Side-chain swaps in a minibinder against chorismate mutase

The target is chorismate mutase from a Gemmatimonadota bacterium, possibly one domain of the protein: MVGRMSADPLPDSTAGAQERLEELRERIIAVDDEIIQLIGERQDLVLEIGRIKESLGLPILDPTREARVVRRVAERSRALGVDEELTRDVIWRIISSARQTQSQRSSSEPPPKPTEPSPEP

The starting design is a 63-residue minibinder: SDKREAILNDLLENADEYADYYGMSTESLKERIRSDFAGLEDDEEPELYAEALENAKRDYEQQ

Structure prediction before any mutation:
Amino acid sequence: MVGRMSADPLPDSTAGAQERLEELRERIIAVDDEIIQLIGERQDLVLEIGRIKESLGLPILDPTREARVVRRVAERSRALGVDEELTRDVIWRIISSARQTQSQRSSSEPPPKPTEPSPEP
Amino acid sequence: SDKREAILNDLLENADEYADYYGMSTESLKERIRSDFAGLEDDEEPELYAEALENAKRDYEQQ
Repeated sequence: MVGRMSADPLPDSTAGAQERLEELRERIIAVDDEIIQLIGERQDLVLEIGRIKESLGLPILDPTREARVVRRVAERSRALGVDEELTRDVIWRIISSARQTQSQRSSSEPPPKPTEPSPEP
Repeated sequence: SDKREAILNDLLENADEYADYYGMSTESLKERIRSDFAGLEDDEEPELYAEALENAKRDYEQQ
């Protein structure tokens, strides 16, 4: 977004430029904090979904759902002008972490029998 | 499409490679894959589905 960041003129001095640079670095730190917070919120949602799937006897692994998440991220990245290869790599890593977190929590309880699941829920 | 069917056939032929991380027999996983594919849209979803299976396998193998 062109107007996303104020269109401040470049500072007239080295000290002004250094001050502006530090201001921008502080804003990046704040953005990073928001990114981490959103990842945490996403992880909480994934864990709640996992609990619901367990109560319904549904499998945790859902490659159809994963494919749709990645497609949507690609579509949104294109629409927003965000680097699609970056967001694709990021979302796959987040999905991989979510899958492993759900497996760890399920493994702390008696696991379901993996070799004899019903072929259809 | 021909590409969608090629992806499906490849997954079915290699289903034994994925079965352990799904906790299913190979034949049960094949049935799951056929059912899942019936619901996929033609564009990007078949390739992304295959990638999801491969990523889960890779993660399982690193445990």

The site runs from a target loop carrying P59 and L61 into a helix carrying P63, T64, A67, R68, V70 and R71, with W92, S96 and R99 on another helical stretch. It mixes nonpolar surfaces with positively charged arginines. The binder starts with its third helix along this site, while its first two helices reach the loop around L61. All structures and outcomes below come from computation, and none has been checked in the laboratory.

1. The variant Y21Q/E51F/A56Y is a poorer predicted binder than the starting design. In the binder's first helix, Y21 rests against the target's L61, which the more polar Q21 only grazes. In the third helix, F51 still lies on the target's W92 but gives up the glutamate's hydrogen bond to it and its salt bridge to R88. Y56 keeps the alanine's contact with the target's R99 and also reaches L61. The binder's E44 ends up near a like charge, the target's E84. Any of the swaps could account for the loss, and none is kept.

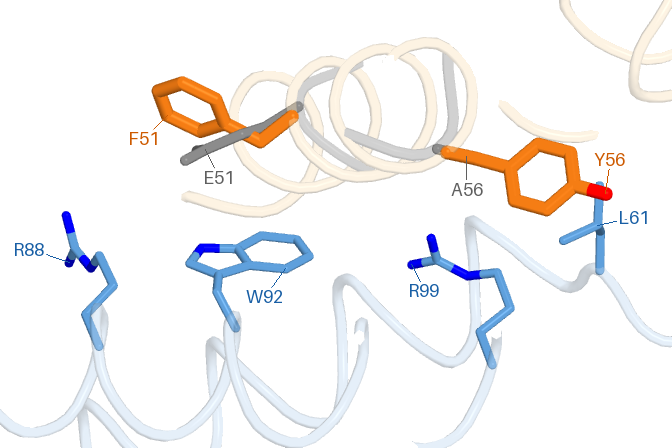
E51F and A56Y near the target's L61, R88, W92 and R99, with old side chains in gray, new ones in orange and target residues in blue. These views use one predicted model apiece and draw its polar contacts as dashes; the text counts only contacts that most of the models share.

2. R32W, in the binder's second helix, is predicted to be neutral. The arginine hydrogen-bonds to the backbone of the target's L61, whereas tryptophan lies against P63. Meanwhile L61 loses the binder's Y21 and gains its A56. A polar contact seems to be traded for a nonpolar one of similar worth, and the starting design stays.

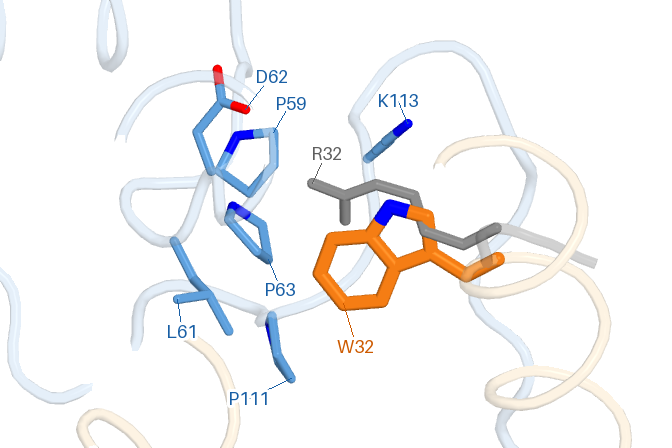
R32W beside the target's P59, L61, D62 and P63.

3. E61R, near the end of the binder's third helix, also leaves predicted binding about where it was. Neither side chain makes a lasting contact with the target, which probably explains why even a charge reversal matters so little. The swap is dropped.

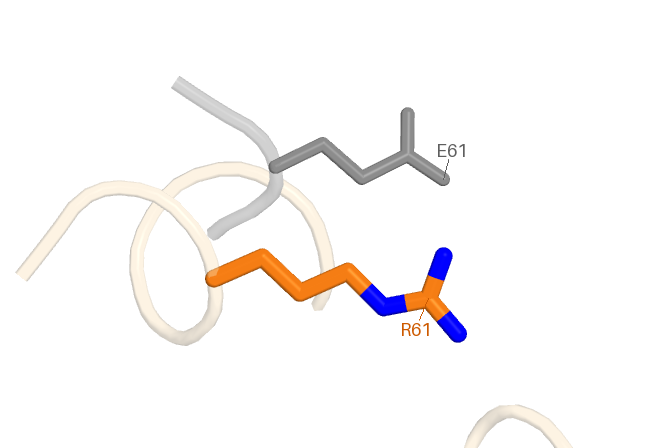
E61R, with no target residue near enough to be drawn.

4. Y21M/Y22E is predicted to be beneficial. Both binder tyrosines lie against the target's L61, and Y22 also touches P63. M21 and E22 each keep the L61 contact, though E22 does not reach P63. Elsewhere, the binder's R32 now meets the target's P59, and its A56 meets L61. Slimmer, more flexible side chains may let the target loop settle better against the binder, but the share of each swap is unknown. This becomes the best design so far.

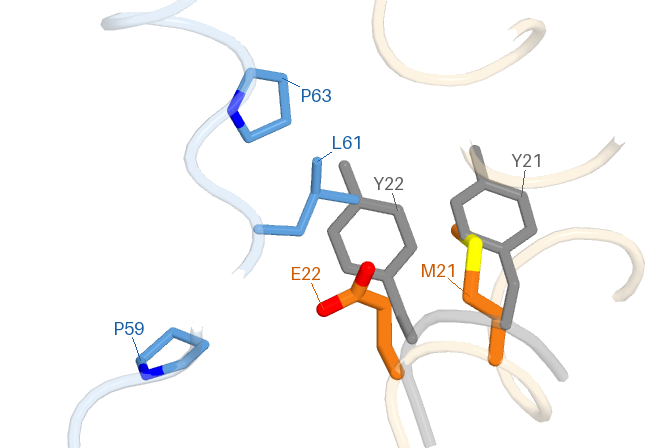
Y21M and Y22E next to the target's P59, L61 and P63.

5. E45D, in the binder's third helix, brings a predicted loss. E45 lies along the target's R68 and R71 and forms salt bridges with both, while D45 merely brushes A67. The binder's E44 takes up R68 and its D43 hydrogen-bonds to R71 through the backbone, but other contacts go: binder M21 with target L61, G39 with R68, and L40 with T64. Aspartate has the same charge and is one carbon shorter, so reach appears to matter here. E45 stays.

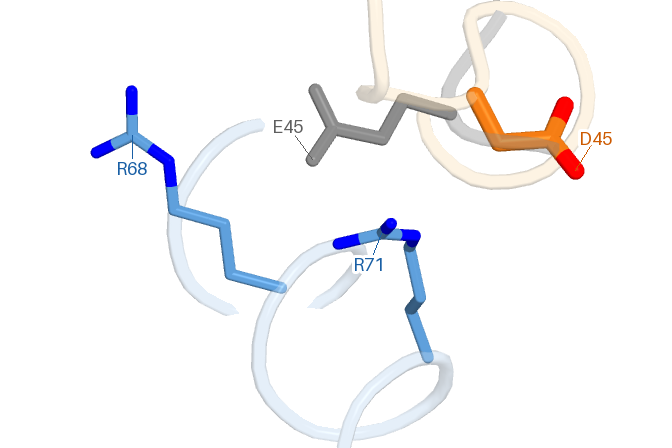
E45D with the target's R68 and R71.

6. L40M/D59Q is a poorer predicted binder than the best design so far. L40, in the loop before the binder's third helix, sits against the target's T64, but M40 finds no steady partner. The binder's D59 hydrogen-bonds to the target's S96 and forms a salt bridge with R99. Q59 hydrogen-bonds to R99 and the S96 backbone, without the charge pairing. The surroundings rearrange much as with E45D, and the binder's G39 and E45 each lose a contact with R68. Either swap could be responsible, and both are discarded.

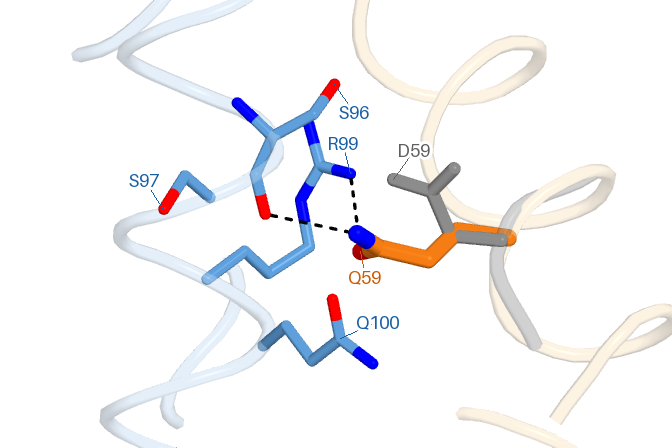
D59Q among the target's S96, S97, R99 and Q100.

7. N55R makes no clear difference to predicted binding. In the binder's third helix, N55 only skims the target's W92 and R99, while the longer arginine lies against W92. Arginine often sits well on aromatic rings, but this added contact brings no evident benefit, and the swap is not carried forward here.

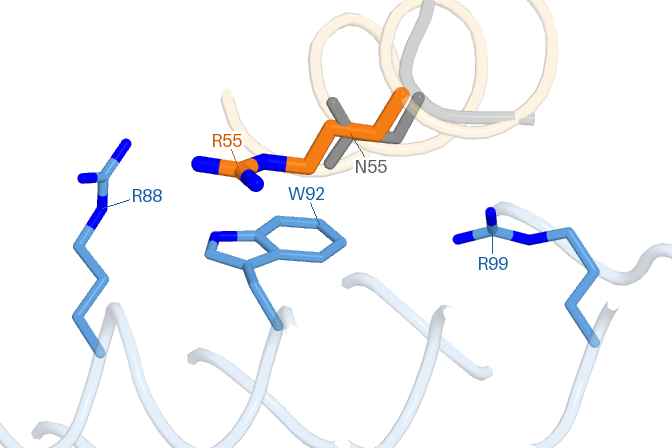
N55R near the target's R88, W92 and R99.

8. L29I, in the binder's second helix, gives a predicted gain. Neither leucine nor isoleucine holds a contact with the target, so the interface does not explain the result. A change in how the binder's own helices fit together is one possibility. The best design so far now carries Y21M/Y22E/L29I.

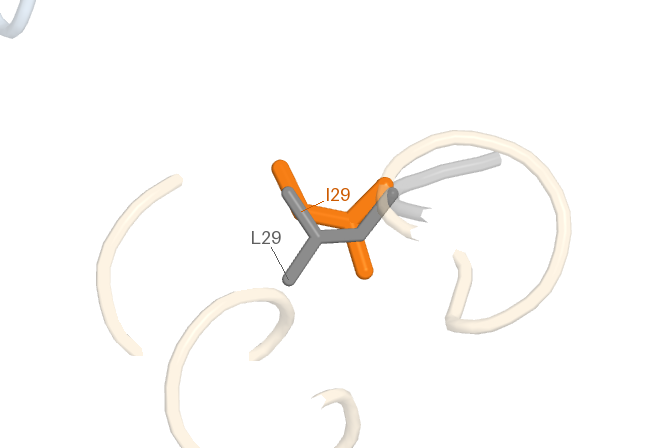
L29I, with no target residue close enough to appear.

9. E22Y/E41D/D59I is predicted to be strongly deleterious. The restored Y22 touches the target's P63 as well as L61. In the binder's loop, D41 forms a salt bridge with the target's R71, which E41 hardly reaches in the best design so far. I59 lies against the target's S96 and Q100 but cannot make the aspartate's hydrogen bond to S96 or salt bridge to R99, and the binder's A52 loses touch with E66. Losing the polar contacts at 59 is a plausible cause, though the variant also reverses part of an earlier gain. It is set aside.

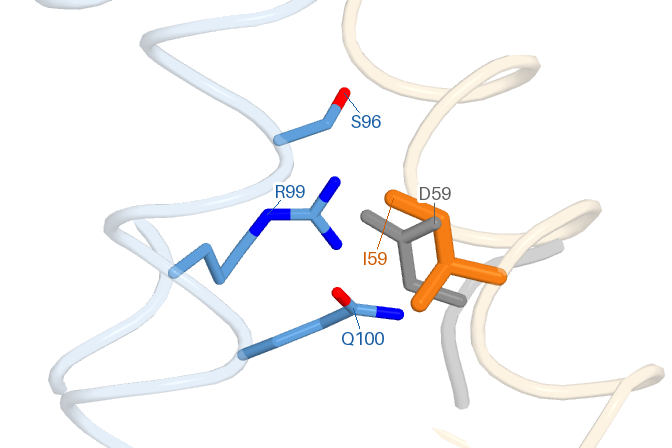
D59I with the target's S96, R99 and Q100.

10. On its own, E51M is predicted to be neutral. The binder's methionine stays against the target's W92 while losing the hydrogen bond to it and the salt bridge to R88. This suggests that the glutamate's polar contacts add little, or that a more nonpolar contact with the ring makes up for them. E51 is retained.

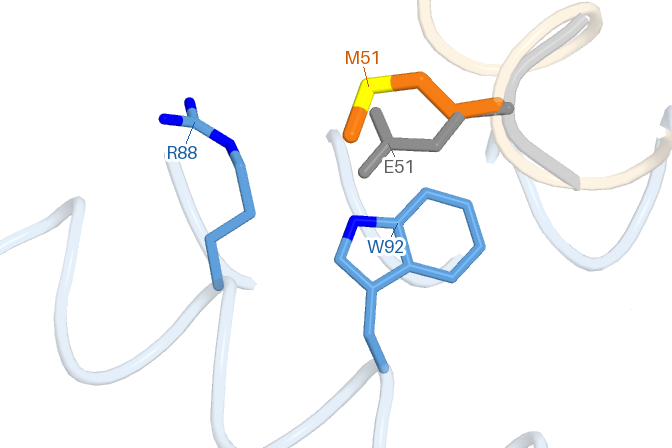
E51M beside the target's R88 and W92.

11. E44R/L48F/L53M results in a predicted loss. In the binder's loop, E44 is only loosely in touch with the target. R44 gains a salt bridge to the target's E84 but also comes near the like charges of R78 and R88. In the third helix, F48 keeps the leucine's contacts with the target's A67, V70 and R71 and extends to R88, while M53 lies on P63 as leucine did. The binder's D42 also approaches the target's E75. Charge repulsion or the bulk of F48 may be the cost, and the variant is not kept.

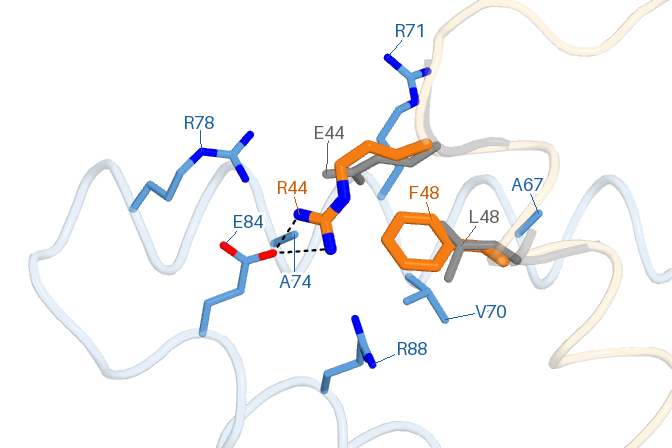
L48F and E44R near the target's A67, V70, R71, R78, E84 and R88.

12. With E22M/S28A/A38E, predicted binding is essentially unchanged. The binder's M22 rests on the target's L61 just as E22 does, suggesting that this contact does not depend on a negative charge. Positions 28 and 38, in the second helix, have no steady target partner before or after. The best design so far stands.

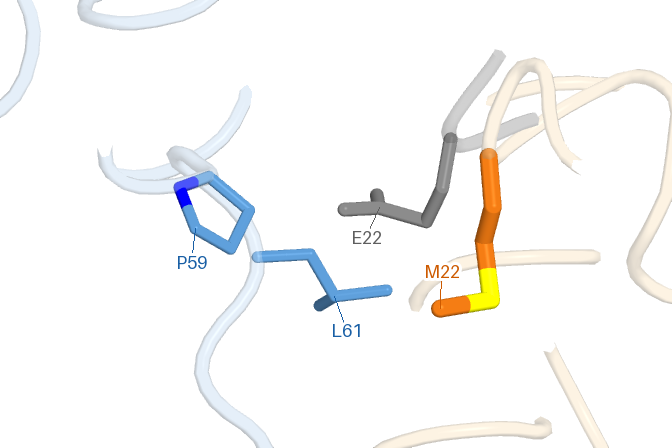
E22M next to the target's P59 and L61.

13. E45F/E51R/D59S is a far poorer predicted binder. F45 lies against the target's A67, R68 and R71 but cannot form salt bridges. R51 keeps only the packing against the target's W92, and S59 touches R99 without the aspartate's salt bridge or its hydrogen bond to S96. The binder shifts on the target, and its G39 backbone lets go of R68. Stripping several acidic groups from a face that meets arginines probably explains the large loss, although no one swap can be blamed. All are dropped.

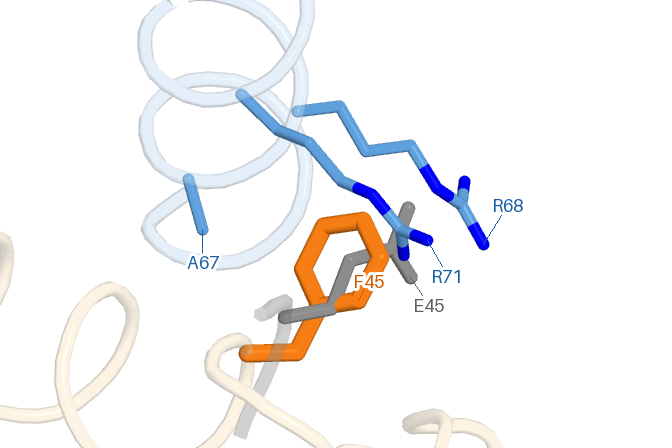
E45F with the target's A67, R68 and R71.

14. A56V, in the binder's third helix, is predicted to be deleterious. Both residues touch the target's L61 and R99, so the partners alone do not explain the loss. Valine may be too bulky for this spot, and its branched side chain is less suited to a helix than alanine's. A56 stays.

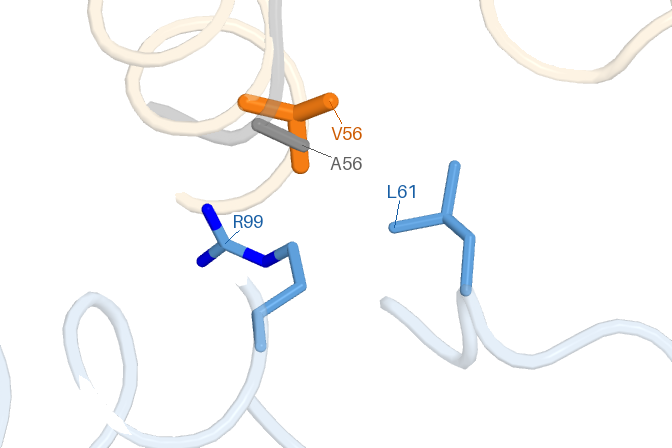
A56V with the target's L61 and R99.

15. S28A/L53M/N55R is a better predicted binder. The binder's A28 remains out of contact, M53 takes over the leucine's place on the target's P63, and R55 lies against W92. The binder's E51 loses its salt bridge to R88, so the gain evidently does not need it. Each swap has appeared before without a gain: N55R alone, and the others in different combinations. A benefit may have been masked by accompanying swaps, or may arise only with these together. All three are carried into the best design so far.

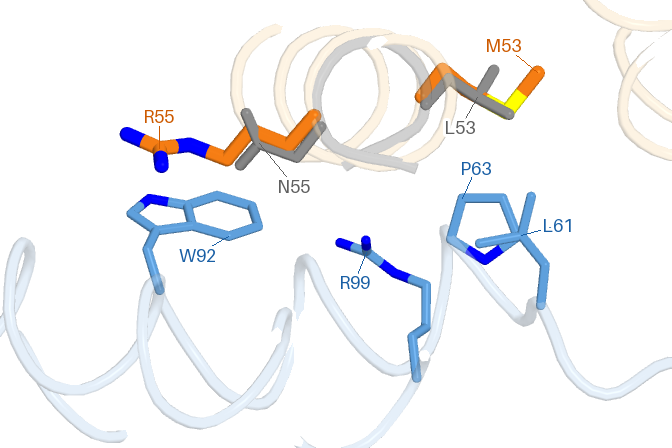
L53M and N55R near the target's L61, P63, W92 and R99.

16. D2A/R32W/E51M produces a large predicted loss. Position 2, at the start of the binder, makes no steady target contact either way, and M51 lies on the target's W92 as E51 does. W32 spreads over the target's P59, L61 and P63 but loses the hydrogen bond to the L61 backbone. The binder's A56 parts from L61, while its D36 gains a hydrogen bond to T64. R32W and E51M were each neutral in earlier designs, so the cause may be their combination, the changed surroundings or D2A. The variant is discarded.

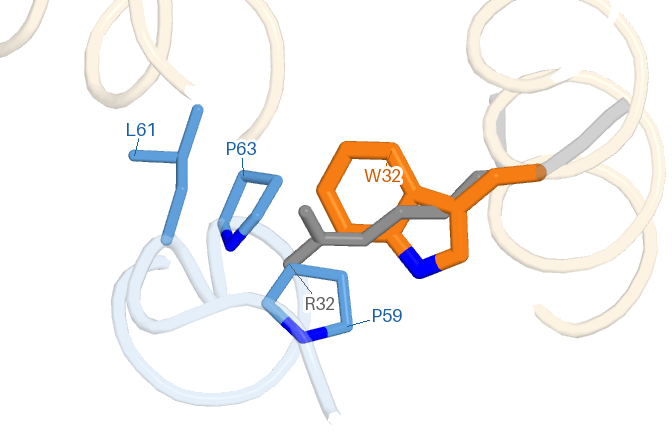
R32W with the target's P59, L61 and P63, the old binder laid onto the new pose.

17. E44D/A56V lowers predicted binding. The binder's D44 lies against the target's R71, which E44 only grazes, and V56 again touches L61 and R99. The loss agrees with that seen for A56V alone, while the effect of E44D remains unclear. Neither swap is kept.

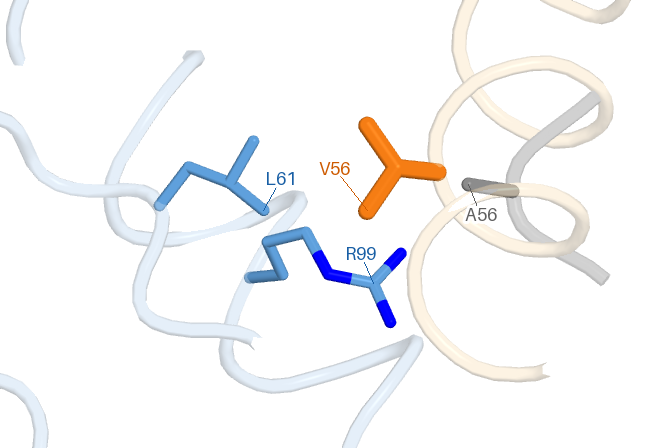
A56V beside the target's L61 and R99.

The best design overall is variant 15, which carries Y21M/Y22E/S28A/L29I/L53M/N55R. It is a far better predicted binder than the starting design, and its interface is modelled with confidence: SDKREAILNDLLENADEYADMEGMSTEAIKERIRSDFAGLEDDEEPELYAEAMERAKRDYEQQ

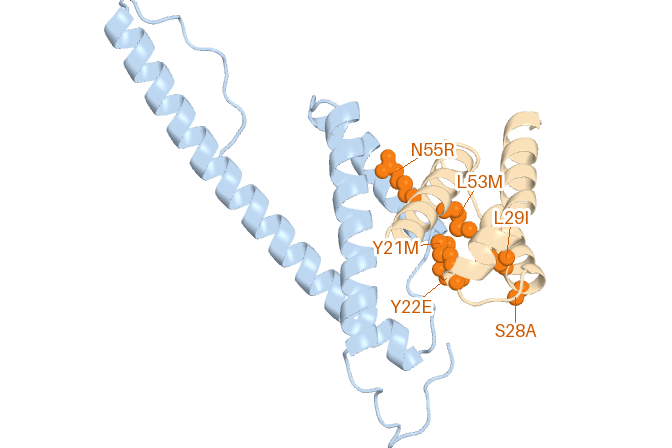
The final complex, with the target in pale blue, the binder in pale orange and side chains that differ from the start as orange spheres.

Against this target, the predictions favor a third helix with a nonpolar center and acidic side chains at either end. In the center, the binder's L48 covers the target's A67, V70 and R71, while Y49, A52 and M53 gather around P63. At one end, binder position 45 favors glutamate, long enough to pair with the target's R68 and R71, with the binder's G39, L40 and E41 adding contacts close by. At the other, D59 pairs with the target's R99 and hydrogen-bonds to S96. Every variant replacing it fares worse, though always with other swaps present.

Binder position 56 favors a small alanine against the target's L61 and R99. Near the target loop, the predictions favor methionine at 21 together with glutamate or methionine at 22 over a pair of tyrosines, with R32 bonding to the L61 backbone. The target's W92 accepts glutamate or methionine from binder position 51, and arginine from 55. Isoleucine is favored at 29, despite making no steady contact. The changes to avoid are shortening E45, putting valine at 56 and stripping acidic groups from the face that meets the target's arginines. Swaps that are neutral in one design should not be assumed harmless when combined in another.